Substitutions in a nanobody directed at a TatD family DNase

The binder covered a surface formed mostly by loops, with aromatic, polar and charged side chains, on a TatD DNase family protein from Bacteroidota.

Target sequence: MEWIDTHTHLFLPEFDADRDAVIQRALQTGVKYMLLPNIDENSLQSLYACATQYADCCKAMMGLHPCSVNREVKKQLQIIAKQFDENKFIAVGEIGLDYYWDLTYRAEQLEAFRTQLHWAGEWHLPVSVHSRSSLDDCIQEIKNIQRGQLKGVFHCFTGTIEQAKQIIDLGFALGIGGVITFPKSTALRETISQIPPAHIVLETDAPYLSPVPFRGKRNESSRIPYIAQTLSSLYDLHESEIARITTANALRIFPI

Starting nanobody (VHH) sequence: QVQLVESGGGLVQAGGSLRLSCAASGLSLNDYDLGWFRQAPGKEREFVAAITRLGITKYADSVKGRFTISRDNSKNTQYLQMNSLKPEDTAVYYCAAVPYDDGEGDRDDPYWGQGTQVTVSS

A model of the two together, with the target as the first chain:
């Protein structure tokens, strides 16, 4: 079975001691590609080191994460934009809105999100979207810009069936990670069971959100099959069919 | 049962340093965005610092450059290193862990510690 992990942060310091072993376990499991969303200007070197060292399987996205946005957003965006002049990336990401901790930079986050959405449309790159306490606003911002040029993934989707339908109508897929396996995620499982699997891509969000039975342990891309096993049950499809469908979806969205 | 326990508070002279710790039980901090808040007598609880799962740090302007938040997921603990302390830093300090959105009900009520007193004398 072949898998793609569409959202993983294998370049983070949490993996410095055993990154190679982590990636080898993922490859051994059948995870062919691991997509690496950038965070900000401070993570560029570690992202490039990981993507260069593991170029056959680790593919970088470039973007400015909403949590990193501050008062210097225009300077931050100039730094990120310059990366696209110098390198090739498979997507604009991780971008979006995060309203949870602090609304001080809400206006700056909106500026960054809109700017990076315009880049994606102009450069014909898919988007990886982050949302926290902001899903309706992310959907609305994409609606305002969408003219057929935007596609991508709403990363780590945990919304309602109504939100899922709006995302799909915008030409975006739902990123489904370890949260689908959590005992408390009954509403999410019900929502996803109503969504055709043609709109689903898999992700770990490693090092976070380990699926059952690895709760409390560091996540890694080799855990993708445990997420897929829950989808296999929800859709009454064999795991090999989940692998085929979700991998095909990711290849359709991302220029790997 | 989820529990966050702060330690490391106390009395310190202005210009001094303290390191606060917040140890978790009943949850893995690995999946949580983490933060520190403080409340001085007669004032509202105010944001001090946060660190996301991605390692992105945020600081209130009043503490920027003096305080450093960190996390050690292997010890299920977060830390606040407080340097160059001032009398206006005197407060009860609370650690927080923000649950990840699991698609159930109203989301994002933090788990809170009981607080630790920091007193900075002039």
């Amino acid at each position: 079975m072949e898998w793609i992990d569409t959202h993983t942060h294998l370049f983070l310091p949490e993996f410095d001691a055993d990154r190679d072993a982590v990636i080898q376990r993922a490859l051994q499991t059948g995870v062919k590609y691991m997509l690496l969303p950038n965070i900000d200007e401070n993570s560029l070197q570690s992202l490039y080191a990981c993507a260069t060292q593991y170029a056959d399987c680790c593919k970088a996205m470039m973007g400015l994460h909403p949590c990193s946005v501050n008062r210097e957003v225009k300077k931050q965006l100039q730094i990120i934009a310059k990366q696209f002049d110098e390198n090739k990336f498979i997507a604009v990401g991780e971008i979006g809105l995060d309203y949870y901790w602090d609304l001080t930079y809400r206006a700056e986050q909106l500026e960054a999100f809109r700017t990076q959405l315009h880049w994606a449309g102009e450069w014909h790159l898919p988007v990886s979207v982050h949302s926290r306490s902001s899903l309706d606003d992310c959907i609305q911002e994409i609606k305002n810009i969408q003219r057929g040029q935007l596609k991508g993934v709403f990363h780590c989707f945990t919304g309602t069936i109504e939100q899922a339908k709006q995302i799909i109508d915008l030409g975006f897929a739902l990123g489904i990670g370890g949260v689908i396996t959590f005992p408390k995620s009954t509403a999410l499982r019900e929502t996803i069971s109503q969504i055709p699997p043609a709109h689903i891509v898999l992700e770990t969000d490693a090092p976070y959100l380990s699926p059952v039975p690895f709760r409390g342990k560091r996540n890694e891309s080799s855990r993708i099959p445990y997420i897929a096993q829950t989808l296999s049950s929800l859709y009454d499809l064999h795991e090999s069919e989940i692998a085929r469908i979700t991998t095909a979806n990711a290849l359709r969205i991302f220029p790997i | 049962q989820v529990q966050l326990v702060e330690s490391g508070g106390g009395l310190v002279q202005a210009g001094g340093s303290l390191r606060l710790s917040c140890a978790a039980s009943g949850l893995s901090l690995n999946d949580y965005d983490l933060g520190w808040f403080r409340q001085a007598p007669g004032k509202e609880r105010e944001f001090v610092a946060a660190i996301t799962r991605l390692g992105i740090t945020k600081y209130a302007d009043s503490v920027k450059g003096r305080f450093t938040i960190s996390r050690d997921n292997s010890k299920n603990t977060q830390y606040l290193q407080m340097n160059s302390l001032k009398p206006e830093d005197t407060a009860v300090y609370y650690c927080a862990a923000v649950p990840y959105d699991d698609g159930e009900g109203d989301r994002d009520d933090p788990y809170w510690g009981q607080g630790t007193q920091v007193t900075v004398s002039s």

All structures and changes in binding were computed, and none was checked by experiment. Numbering is sequential along each chain and follows no antibody scheme. Substitutions are always in the binder, and each design was compared with the parent sequence, the best up to that point.

The first design made G103->W in CDR3, where glycine grazed target T158 and A187. Carrying it, the binder was predicted to interact far more weakly than the parent sequence. The tryptophan found no stable contact, the pose shifted, and binder L54 and I56 lost packing, suggesting that the loop could not accommodate the bulk.

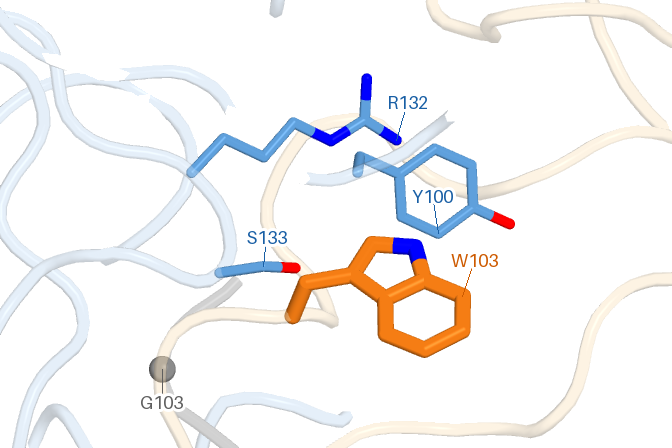
G103->W near target Y100, R132 and S133, with the old binder laid onto the new pose, the old side chain gray, the new one orange and target residues blue. Dashes in these pictures mark polar contacts in a single prediction; the text goes by what most predictions agree on, which may be fewer bonds.

G35->I replaced a CDR1 glycine in marginal contact with target W101. Swapping it in left a weaker predicted binder. Isoleucine packed on W101, but binder F37 no longer did, and binder D101 lost its hydrogen bond to target T158. The added side chain may have crowded the space around the tryptophan.

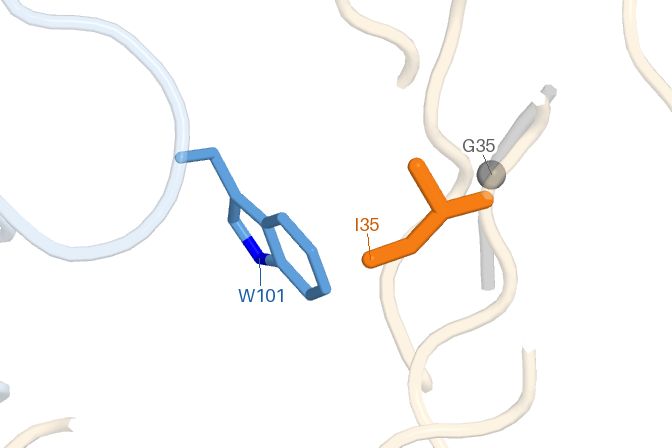
G35->I beside target W101.

The next design combined D33->E in CDR1 with D102->S in CDR3. Binder D33 had packed on target W101 and formed a salt bridge with R132, while binder D102 made a backbone hydrogen bond to target S185. The pair was predicted to benefit binding and entered the parent sequence. The longer E33 kept the aspartate's contacts and added a hydrogen bond to W101, and S102 hydrogen-bonded to R132. The pose shifted, moving CDR1 from target L209 toward G216 and K217. Neither substitution could be credited alone.

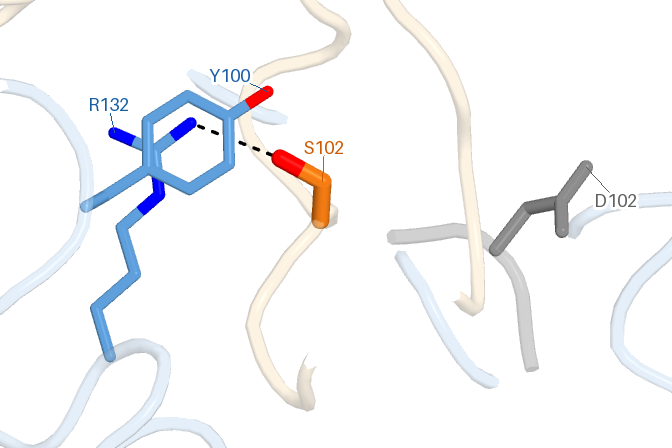
D102->S with target Y100 and R132, the old binder laid onto the new pose.

D31->L replaced a CDR1 aspartate that formed a salt bridge with target R215 and a hydrogen bond to the G216 backbone. Our calculations indicated that it disfavored complex formation. Leucine only packed on G216, and binder S28 and N30 also lost contacts. The carboxylate probably anchored CDR1 to this basic loop.

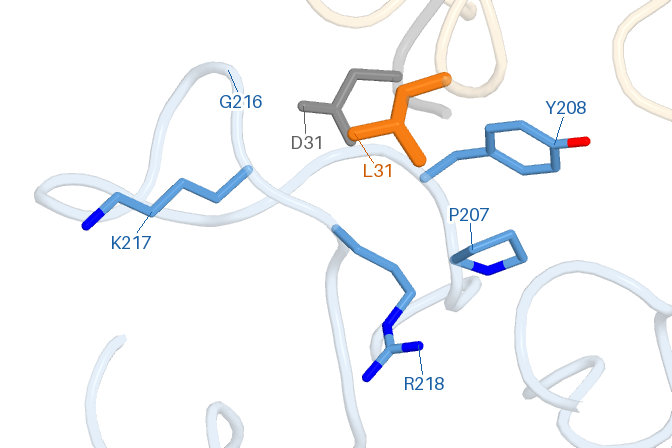
D31->L near target Y208, G216 and K217, the old binder laid onto the new pose.

L54->M altered a CDR2 leucine that packed on target H9, I39 and H65 and made a backbone hydrogen bond to Y208. Per the model, it probably impaired recognition. Methionine kept I39 and H65 but lost H9 and Y208, perhaps because an unbranched, flexible chain fitted the pocket less snugly.

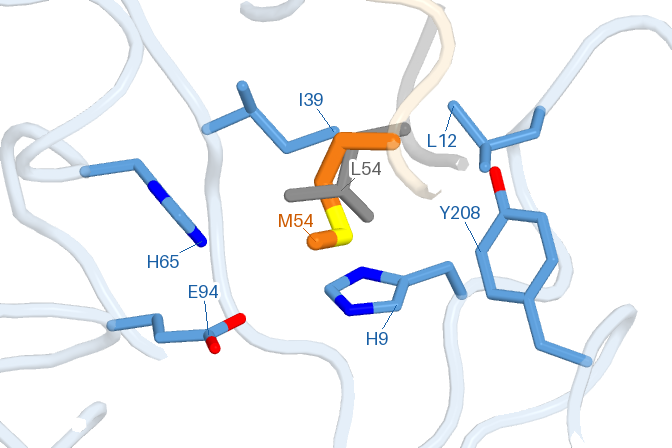
L54->M among target H9, I39, H65 and Y208.

N30->E changed a CDR1 asparagine that hydrogen-bonded to the backbone of target G216 and packed on K217. With it, the modelled interaction was weaker than that of the parent sequence. Glutamate scarcely reached G216, and binder S28 lost its hold there too. Unlike an amide, a carboxylate cannot donate a hydrogen bond, which may have mattered against this backbone.

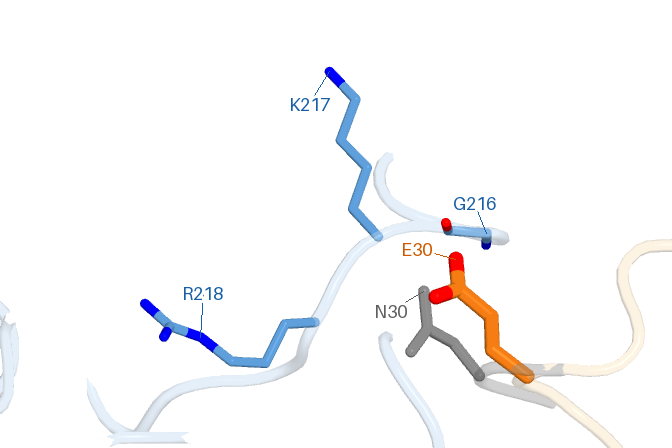
N30->E beside target G216, K217 and R218.

L54->R returned to the leucine lying against target H9, I39 and H65. The exchange was expected to leave a much weaker binder. Arginine formed hydrogen bonds to target H7, H9 and H155 and salt bridges with E94 and D205, though the backbone bond to Y208 was lost. These gains may not have repaid the cost of stripping water from buried charges.

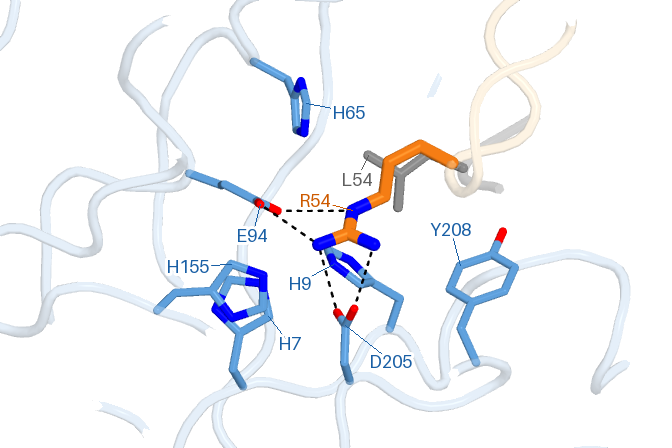
L54->R among target H7, H9, E94, H155 and D205.

L54->F placed an aromatic ring at the same site. It was predicted to be beneficial for binding and was carried forward. Phenylalanine retained the leucine's contacts and added packing on target L12 and Y208. A rigid, uncharged ring probably filled the pocket better than leucine, methionine or arginine.

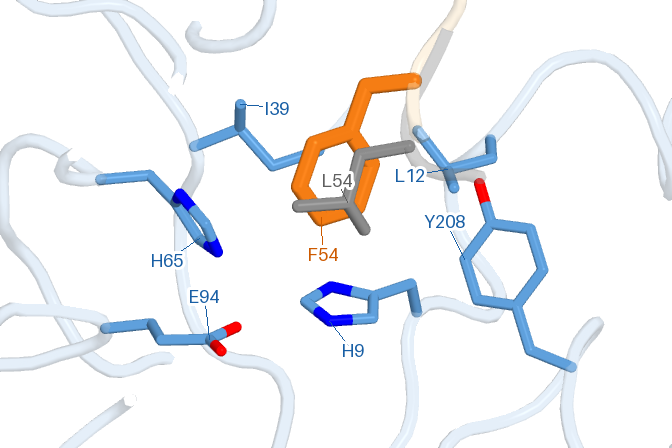
L54->F among target H9, L12, I39, H65 and Y208.

K58->F replaced a CDR2 lysine that hydrogen-bonded to the backbone of target C67. The calculations indicated that it disfavored the complex. The ring packed on target C67, W101 and D102, but the hydrogen bond disappeared, as did the one from binder F54 to target Y208. A donor apparently suited this position better than extra packing.

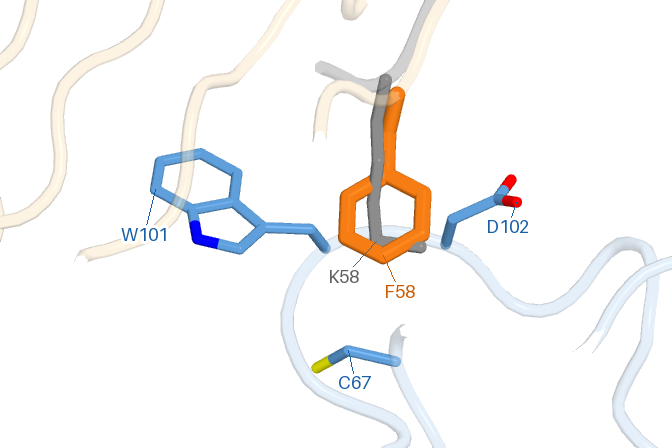
K58->F beside target C67, W101 and D102.

D106->F and R107->Y were made together in CDR3. Both original residues brushed target K184, and the aspartate also grazed S185 and A187. According to the model, the pair probably left recognition intact, and the parent sequence was retained. F106 packed on target Y100, while Y107 hydrogen-bonded to the target T158 backbone and packed on T158, V179, S185 and L188. Binder D101 lost its packing on V179, but the contacts did not clearly explain the absence of a gain.

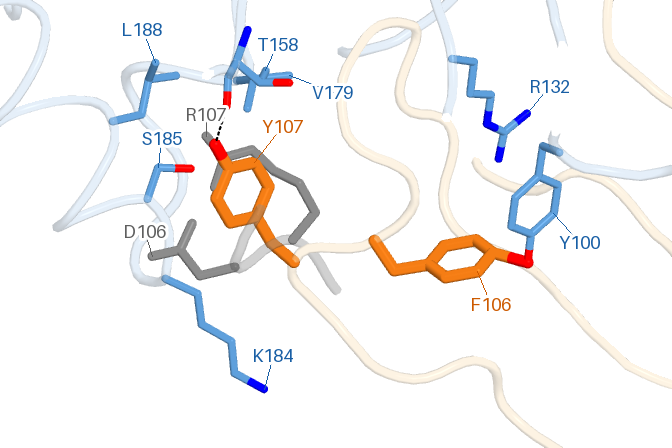
D106->F and R107->Y near target Y100, T158, V179, S185 and L188.

T52->L changed a CDR2 threonine that packed on target W101. Carrying it, the binder formed a stronger predicted interaction, and this design became the parent sequence. Leucine packed on both W101 and C67, with no losses elsewhere. Its longer nonpolar side chain probably bridged the two target residues.

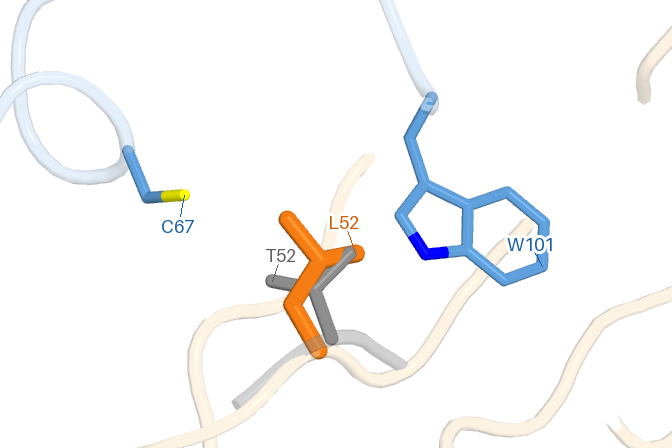
T52->L with target C67 and W101.

R53->L replaced a CDR2 arginine that formed a salt bridge with target D205 and packed on Y208, close to the like charge of R132. Swapping it in gave a weaker binder in the model. Leucine kept only the Y208 packing, so the salt bridge was probably worth more than relief from the repulsion.

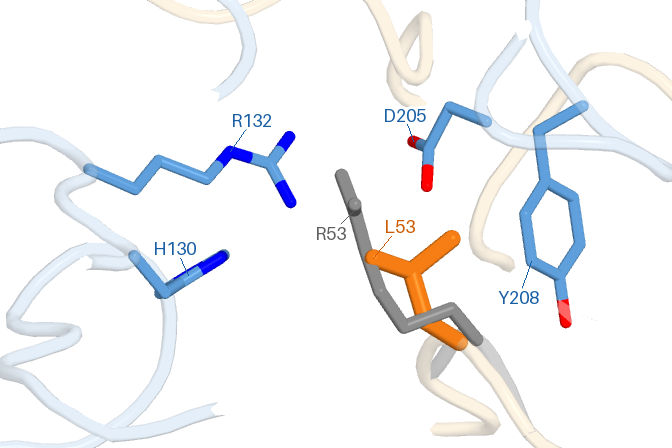
R53->L near target R132, D205 and Y208.

G35->T was paired with S102->R. The CDR1 glycine lay just within reach of target W101, and the CDR3 serine packed on target Y100 and made a backbone hydrogen bond to R132. Together they were predicted to be detrimental. Threonine packed on W101 and arginine kept the serine's contacts, but binder G103 lost its backbone bond to target S133. Crowding at position 35 or a positive charge near R132 could have been responsible.

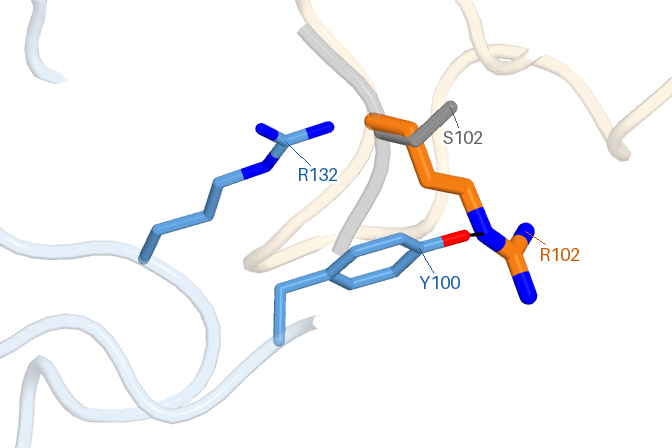
S102->R beside target Y100 and R132.

Y100->R changed the binder's CDR3 tyrosine, which packed on target Y208 and L209. Our calculations found it roughly neutral toward complex formation, and it was not adopted. Arginine kept Y208 and lost L209, suggesting that the latter contact contributed little.

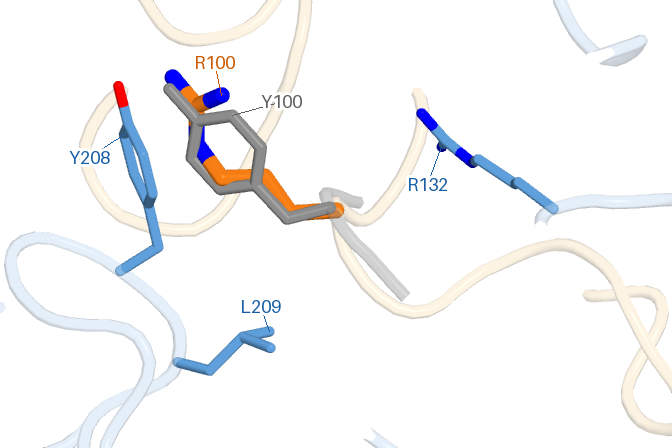
Y100->R near target R132, Y208 and L209.

E33->G removed the CDR1 side chain that hydrogen-bonded to and packed on target W101 and formed a salt bridge with R132. Per the model, it probably impaired recognition. Glycine kept only a faint contact with W101, consistent with an acidic side chain being needed to engage both residues.

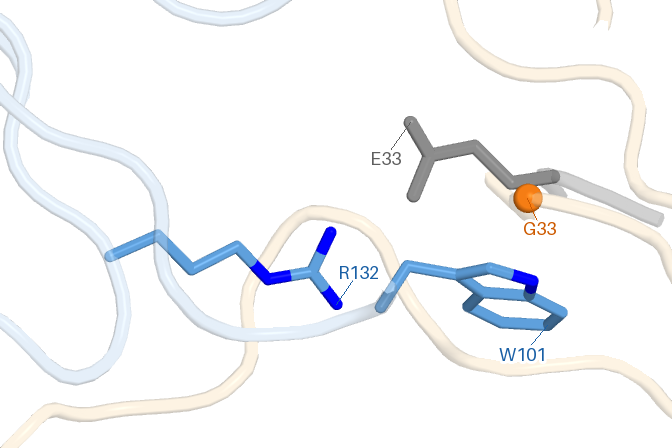
E33->G beside target W101 and R132.

The best design carried D33->E, T52->L, L54->F and D102->S. Its interface was modelled with confidence, and it was predicted to bind far better than the starting nanobody.

Final sequence: QVQLVESGGGLVQAGGSLRLSCAASGLSLNDYELGWFRQAPGKEREFVAAILRFGITKYADSVKGRFTISRDNSKNTQYLQMNSLKPEDTAVYYCAAVPYDSGEGDRDDPYWGQGTQVTVSS

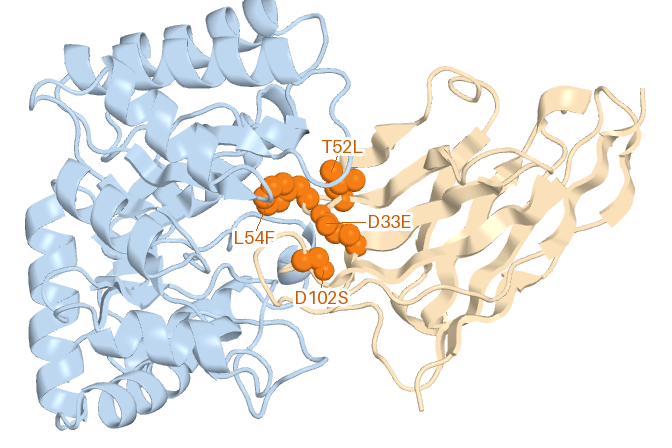
The final complex, with the target pale blue, the binder pale orange and side chains that differ from the start shown as orange spheres.

Overall, the predictions favored nonpolar packing at two sites on the target. The pocket lined by H9, L12, I39, H65 and Y208 preferred phenylalanine at binder position 54. Target W101 was best surrounded by binder L52, F37, F47, A50 and V98, with glycine left at position 35. Around these sites, the models favored acids at binder 33 and 31 facing target R132 and R215, arginine at 53 facing target D205, and hydrogen-bond donors at 30 and 58 facing the target backbone at G216 and C67. Serine at 102 was favored only as part of a pair, and binder positions 100, 106 and 107 tolerated the changes tried. The predictions argued against bulk at 35 or 103, methionine or arginine at 54, and trading established salt bridges or hydrogen bonds for hydrophobic contact.